User: The target is a GCN5-like N-acetyltransferase from Thermoproteus: MVEAEAQGPVVEIGRRYLEKALDILAREYGRALEYARAVVADGLGDVAVALLGGRPIGAEIFYKIRLAVDLCVHYYVAVLREYRRRGVGKILITTVERACKSDAYAATTTEDNAAAKALFGSLGYVGYRWRELDKKTRDVLLRATCGYDDDMIFLKGPAPREVAAEVGDAERFGHRECYLVWLGVRRADV

The starting design is a 63-residue minibinder: GYMTIEEVIELLEFAIEDFEEEMEEIEEKYENGEIDEKELEKKQERVIRKMARKAYFLLDILK

Modelled complex:
Amino acid sequence: MVEAEAQGPVVEIGRRYLEKALDILAREYGRALEYARAVVADGLGDVAVALLGGRPIGAEIFYKIRLAVDLCVHYYVAVLREYRRRGVGKILITTVERACKSDAYAATTTEDNAAAKALFGSLGYVGYRWRELDKKTRDVLLRATCGYDDDMIFLKGPAPREVAAEVGDAERFGHRECYLVWLGVRRADV
Amino acid sequence: GYMTIEEVIELLEFAIEDFEEEMEEIEEKYENGEIDEKELEKKQERVIRKMARKAYFLLDILK
């Protein structure tokens, strides 16, 4: 009797996967790809790719930033449409969590993104609308995530006020990886 | 010091352009029957909140 080997996706992490990840992300995130490219190019971010038989079927861009605690941010996550709702997103997120080994984890999304809300909720993240956070906490977390286009932040770990109790690297990240990238993208569009 | 006043003004102008473009797109969808009045109001509110967040971000850069 020949035992059939189960083939499930394997997640690999490495900046060498950037272009493969961007191909997957482009199906979801149009112009936002320049933000993903910037954090990796600047040496801050890294790339996770879900591979099925060597073929990329999902991707995540993530980075780690120091605030009052270390914060790992799931910056961009996408799974090819034909592979959705098969646990690929969960495997990507949990693999990155293990690799980051961070005190806290974050992701931002729009309020109408039911799939993202369900995914992060199932993994123990708590969702907050920006207006639910006090001004100081909100301002730090917006800078730390460049989440100005999103309605919500999902957090795992200490309470939001504890995570954002110190600005840490949030100002530098907001400057270098957020508003300078925003300026560059928009200048190119003119 | 890491951003000039001219650069902040430029980003504000881009944010206003994006806001106007998004509002026009939402209004066009409403007029074309793609969304109803409740969805129109919801989408407009979201765009306004997004613009407010960007404005506070730019103001904070100046401080």

Where does it sit?

Reply: All structures and binding outcomes here come from computation, not measurement. The binder's opening loop and first helix lie along a target helix bearing His175, Tyr179, Trp182, Leu183, Arg186 and Arg187. Its second helix shares that aromatic patch and reaches the target's Arg143 and the acidic stretch from Asp149 to Asp151.

User: Each step builds on the best design so far. What does swapping the binder's Glu7 to Gln do?

Reply: Predicted affinity is essentially unchanged, so the starting design stays. Both side chains rest against target Leu183 from the first helix, suggesting that this contact needs no charge.

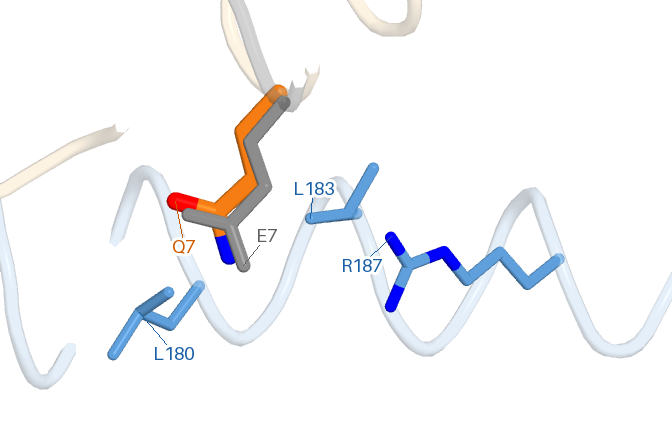
Glu7 to Gln, with the old side chain gray, the new one orange, and target Leu180, Leu183 and Arg187 blue. Throughout, dashed lines are the polar contacts of just the one model drawn; the text counts only contacts that most of the models share.

User: What about Tyr2 to Arg with Met3 to Leu?

Reply: Predicted binding is about the same, and neither is kept. In the opening loop, Tyr2 lies against target Glu171 and His175, while Arg only grazes His175. Binder Gly1 takes over the backbone hydrogen bond to that histidine, and Leu3 reaches it as well as target Tyr179.

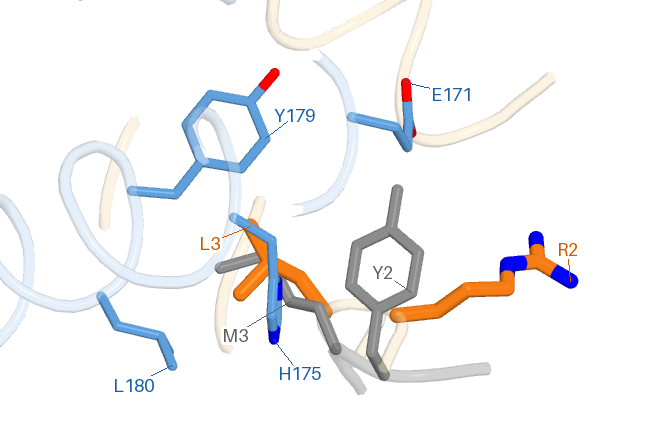
Tyr2 to Arg and Met3 to Leu, beside target Glu171, His175 and Tyr179.

User: And Tyr2 to Arg alone?

Reply: No real change in affinity is expected, so Tyr stays. Arg again gives up most of the tyrosine's contacts, while binder Phe14 gains one with target Leu183. The ring seems dispensable in this design.

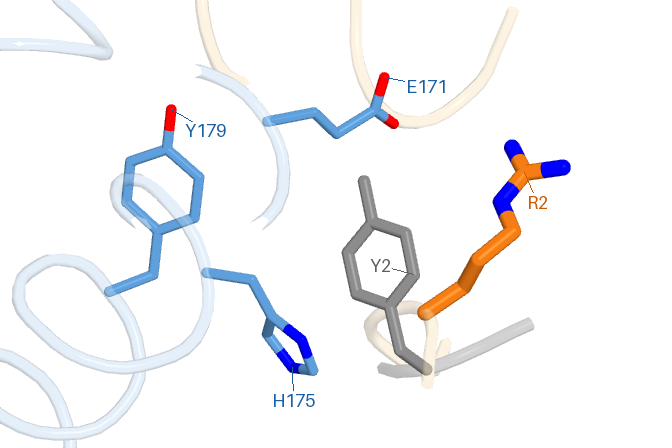
Tyr2 to Arg, near target Glu171, His175 and Tyr179.

User: How does Ile61 to Val fare?

Reply: Predicted affinity holds level, and the swap is set aside. Near the end of the second helix, the smaller Val still reaches target Tyr179, as Ile does.

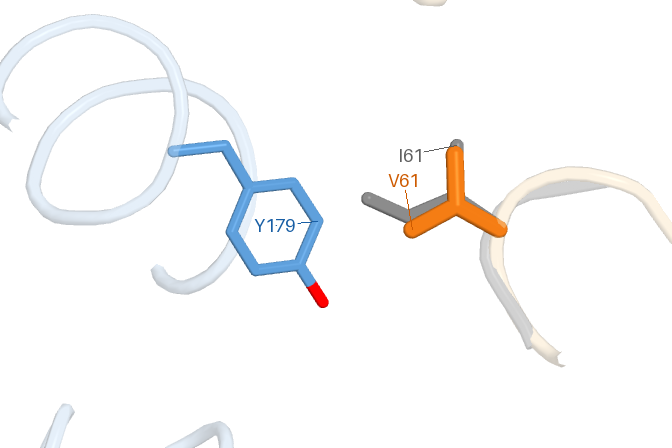
Ile61 to Val, beside target Tyr179.

User: What happens with Tyr2 to Leu and Lys54 to Ser?

Reply: The pair is predicted to bind far more weakly and is dropped. The binder can no longer be placed reliably, so its new contacts are unknown. In the second helix, Lys54 lays its long chain against target Tyr148 and Trp182 and pairs with Asp149. Ser is probably too short for that, but the loop swap may also contribute.

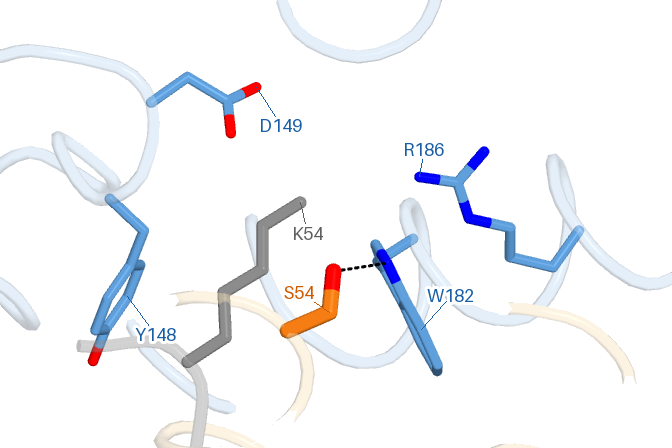
Lys54 to Ser, among target Tyr148, Asp149, Trp182 and Arg186.

User: And Asp18 to Ile?

Reply: That is expected to reduce affinity, so Asp stays. Its salt bridge from the first helix to target Arg186 disappears, and Ile merely brushes target Arg31. Binder Phe14 also loses touch with target Arg187 and Val190.

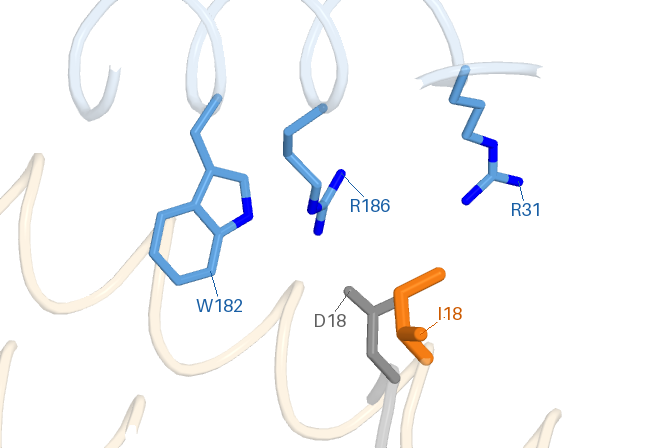
Asp18 to Ile, near target Arg31, Trp182 and Arg186.

User: What about Lys54 to Gly with Phe57 to Tyr?

Reply: Predicted affinity falls sharply, and both are discarded. No dependable bound arrangement emerges. Gly removes the lysine's contacts and tends to destabilize helices, while Tyr adds a hydroxyl where Phe57 nestles among target Arg143, Tyr148, Tyr179 and Trp182. Either could be responsible.

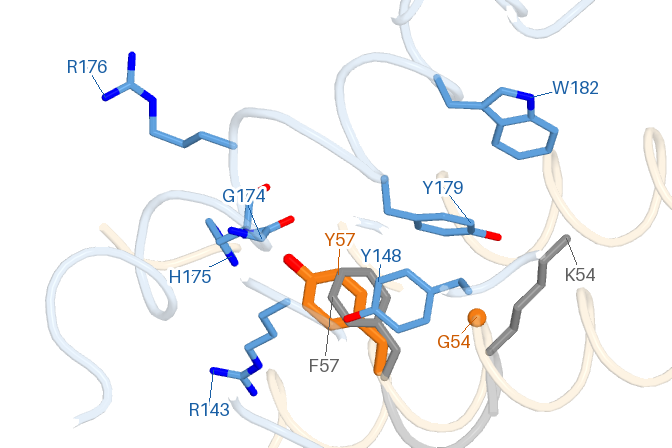
Lys54 to Gly and Phe57 to Tyr, among target Arg143, Tyr148, Tyr179 and Trp182.

User: What does Asp18 to Met do?

Reply: Predicted binding is weaker, so the starting design stands. Like Ile, Met only skims target Arg31 and cannot pair with Arg186. Two differently shaped hydrophobic residues faring alike suggests that the negative charge matters.

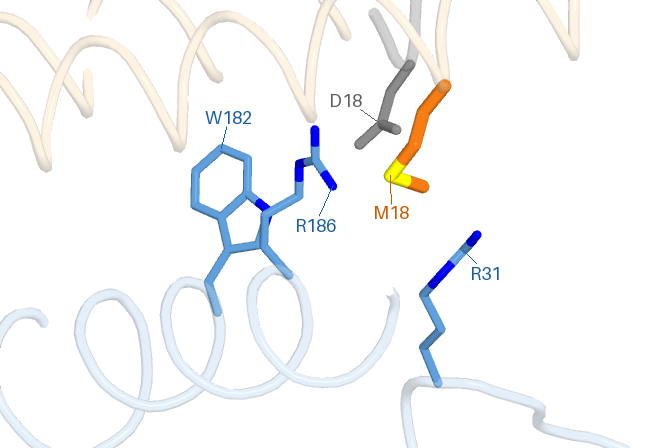
Asp18 to Met, near target Arg31, Trp182 and Arg186.

User: And Glu17 to Gln with Leu58 to Met?

Reply: The pair is predicted to bind about as tightly and is not kept. In the first helix, Gln17 replaces a salt bridge to target Arg186 with a hydrogen bond. In the second, Met58 leans on target Trp182 as Leu does. Both apparently preserve enough of the old interaction.

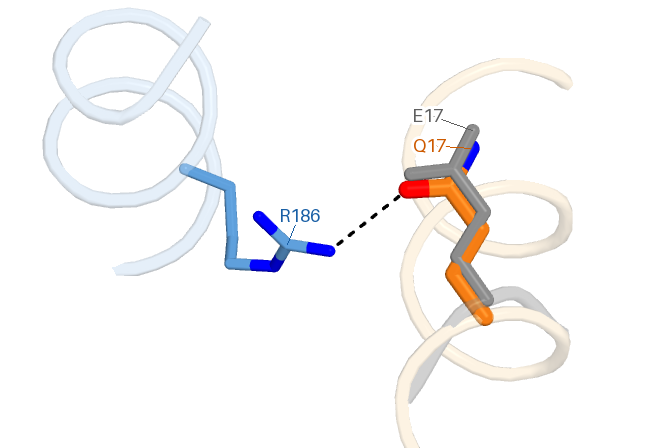
Glu17 to Gln, beside target Arg186.

User: What comes of Met3 to Leu with Arg49 to Glu?

Reply: Together they are expected to enhance affinity, and both enter the best design so far. Leu3 touches target His175 in addition to Tyr179. In the second helix, Arg49 pairs with target Glu111 but sits near the like-charged target Arg131. Glu49 makes only glancing contact with target Arg129 and Arg131, yet may relieve that repulsion. Neither swap is tested alone, so the credit is shared.

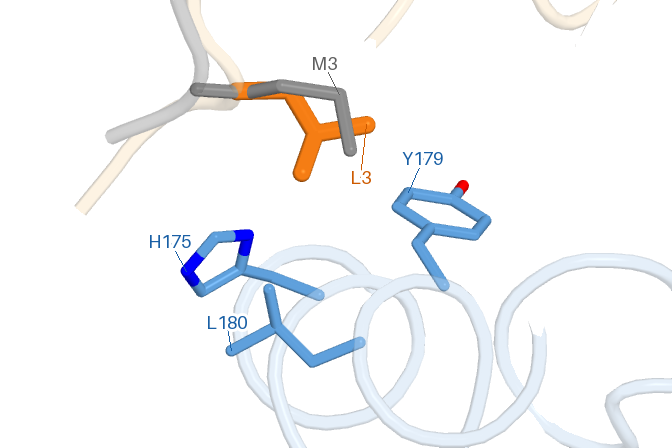
Met3 to Leu, beside target His175, Tyr179 and Leu180.

User: How about Glu20 to Lys?

Reply: Predicted affinity rises greatly, and Lys20 is carried forward. Neither residue at this first-helix position makes lasting contact with the target, so direct contacts do not explain it. Elsewhere, binder Tyr2 gains target Arg172, and binder Leu3 gains target Leu180 and a backbone hydrogen bond to His175. The effect may be indirect.

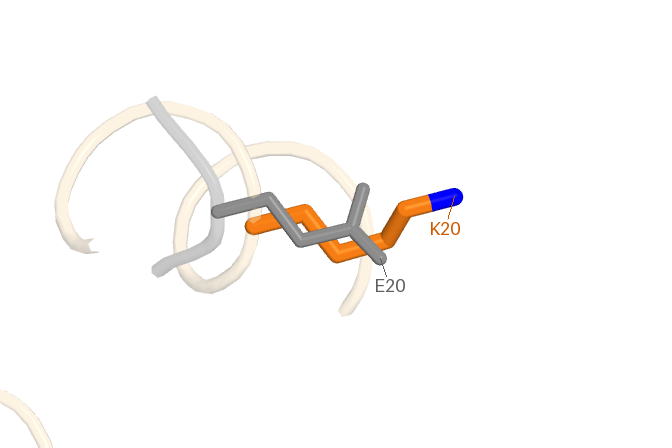
Glu20 to Lys, with no target residue close enough to draw.

User: From there, what about Tyr2 to Arg with Tyr56 to Asp?

Reply: Predicted binding is much weaker, and neither is retained. Arg2 loses the tyrosine's close fit against target Arg172 and His175. In the second helix, Tyr56 has no regular partner, whereas Asp pairs with target Lys135 but also approaches the like-charged target Asp139.

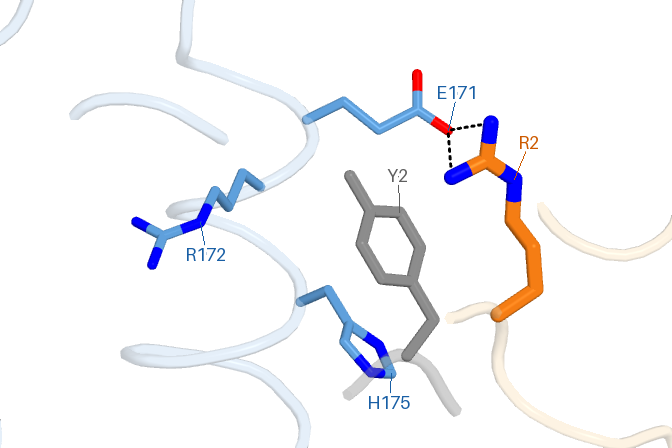
Tyr2 to Arg, near target Glu171, Arg172 and His175.

User: And Tyr2 to Arg alone, on this design?

Reply: It is predicted to bind far more weakly, even without Asp56, so Tyr stays. Arg barely reaches target His175, and backbone hydrogen bonds vanish between binder Leu3 and His175 and between binder Lys54 and target Tyr179. A swap tolerated at the start is now costly, perhaps because the loop now rests on target Arg172, which suits an aromatic ring better than another positive charge.

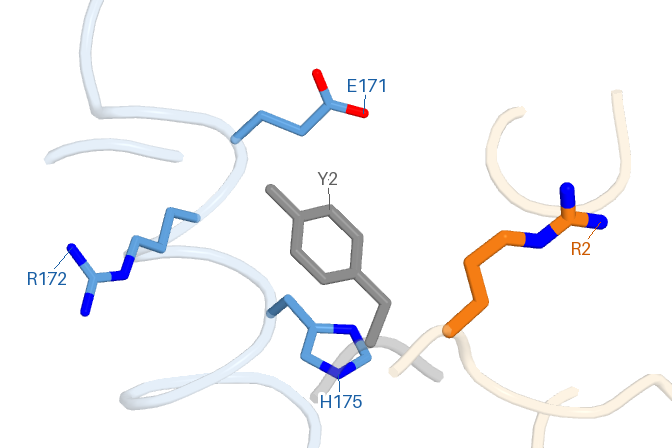
Tyr2 to Arg, beside target Glu171, Arg172 and His175.

User: What does Leu11 to Ala do?

Reply: Predicted affinity falls steeply, so Leu is retained. From the first helix, it spans target Tyr179, Trp182 and Leu183, while Ala reaches only Trp182. The opening loop also sheds contacts, suggesting that this hydrophobic bulk helps seat it.

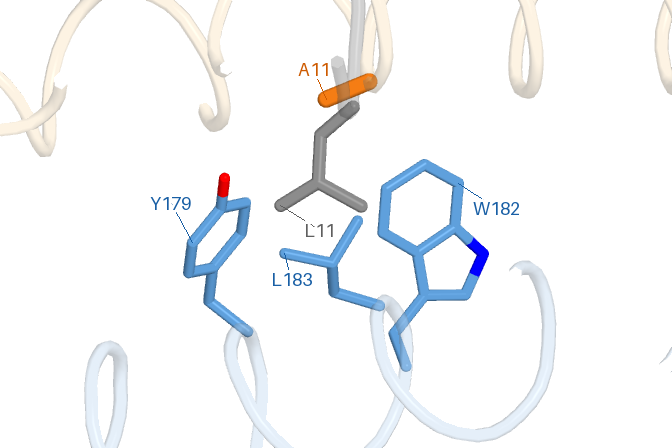
Leu11 to Ala, facing target Tyr179, Trp182 and Leu183.

User: And Tyr2 to Arg together with Leu11 to Ala?

Reply: The combination is expected to reduce affinity greatly and is dropped. Arg2 has no lasting hold on the target, and Ala11 again meets only target Trp182. Each swap is costly alone on this design, and neither rescues the other.

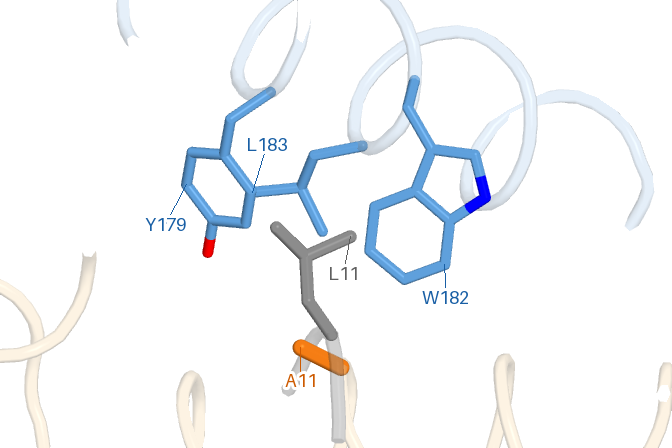
Leu11 to Ala, beside target Tyr179, Trp182 and Leu183.

User: What about Met51 to Tyr?

Reply: This design is predicted to bind more tightly, so Tyr51 is kept. Neither side chain at this second-helix position consistently touches the target, and the contacts leave the gain unexplained.

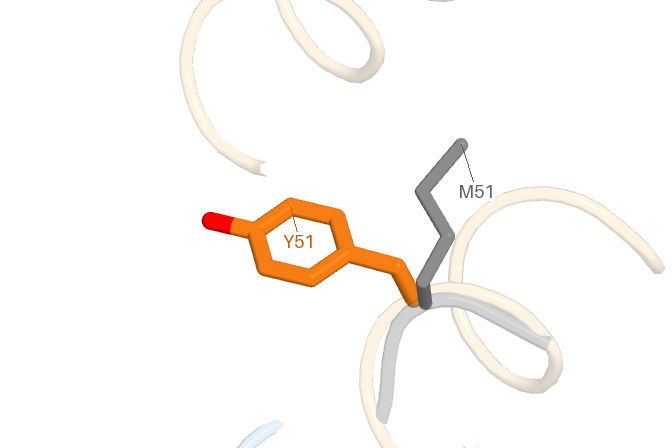
Met51 to Tyr, with no target residue near enough to show.

User: Which design comes out best overall?

Reply: The one combining Met3 to Leu, Glu20 to Lys, Arg49 to Glu and Met51 to Tyr, whose predicted binding is much stronger than the start's: GYLTIEEVIELLEFAIEDFKEEMEEIEEKYENGEIDEKELEKKQERVIEKYARKAYFLLDILK

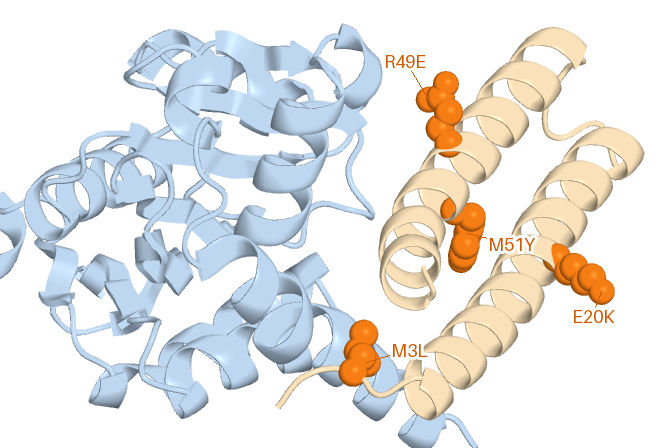
The final complex, with the target pale blue, the binder pale orange, and side chains that differ from the start as orange spheres.

User: What does this target want from a binder?

Reply: The predictions favor hydrophobic cover for the target helix from Arg172 to Leu183, supplied by the binder's aromatic Tyr2, its Leu3 and a bulky Leu11. Binder Lys54 and Phe57 also lie against the target's aromatic residues, though they are only changed in paired swaps.

Around that core, they favor complementary charges. The binder's acidic Asp18 meets target Arg186, and in the final model its Glu49 meets target Arg131. Binder Arg46, Arg53 and Lys54 face target Asp149 and Asp151, although those arginines are never varied. Binder Lys20 and Tyr51 help without steady contact, while positions 7, 17, 58 and 61 tolerate the conservative swaps tried.

The predictions argue against shrinking Leu11, making Asp18 hydrophobic, putting Arg at position 2 once the loop rests on target Arg172, and, less certainly, shortening Lys54.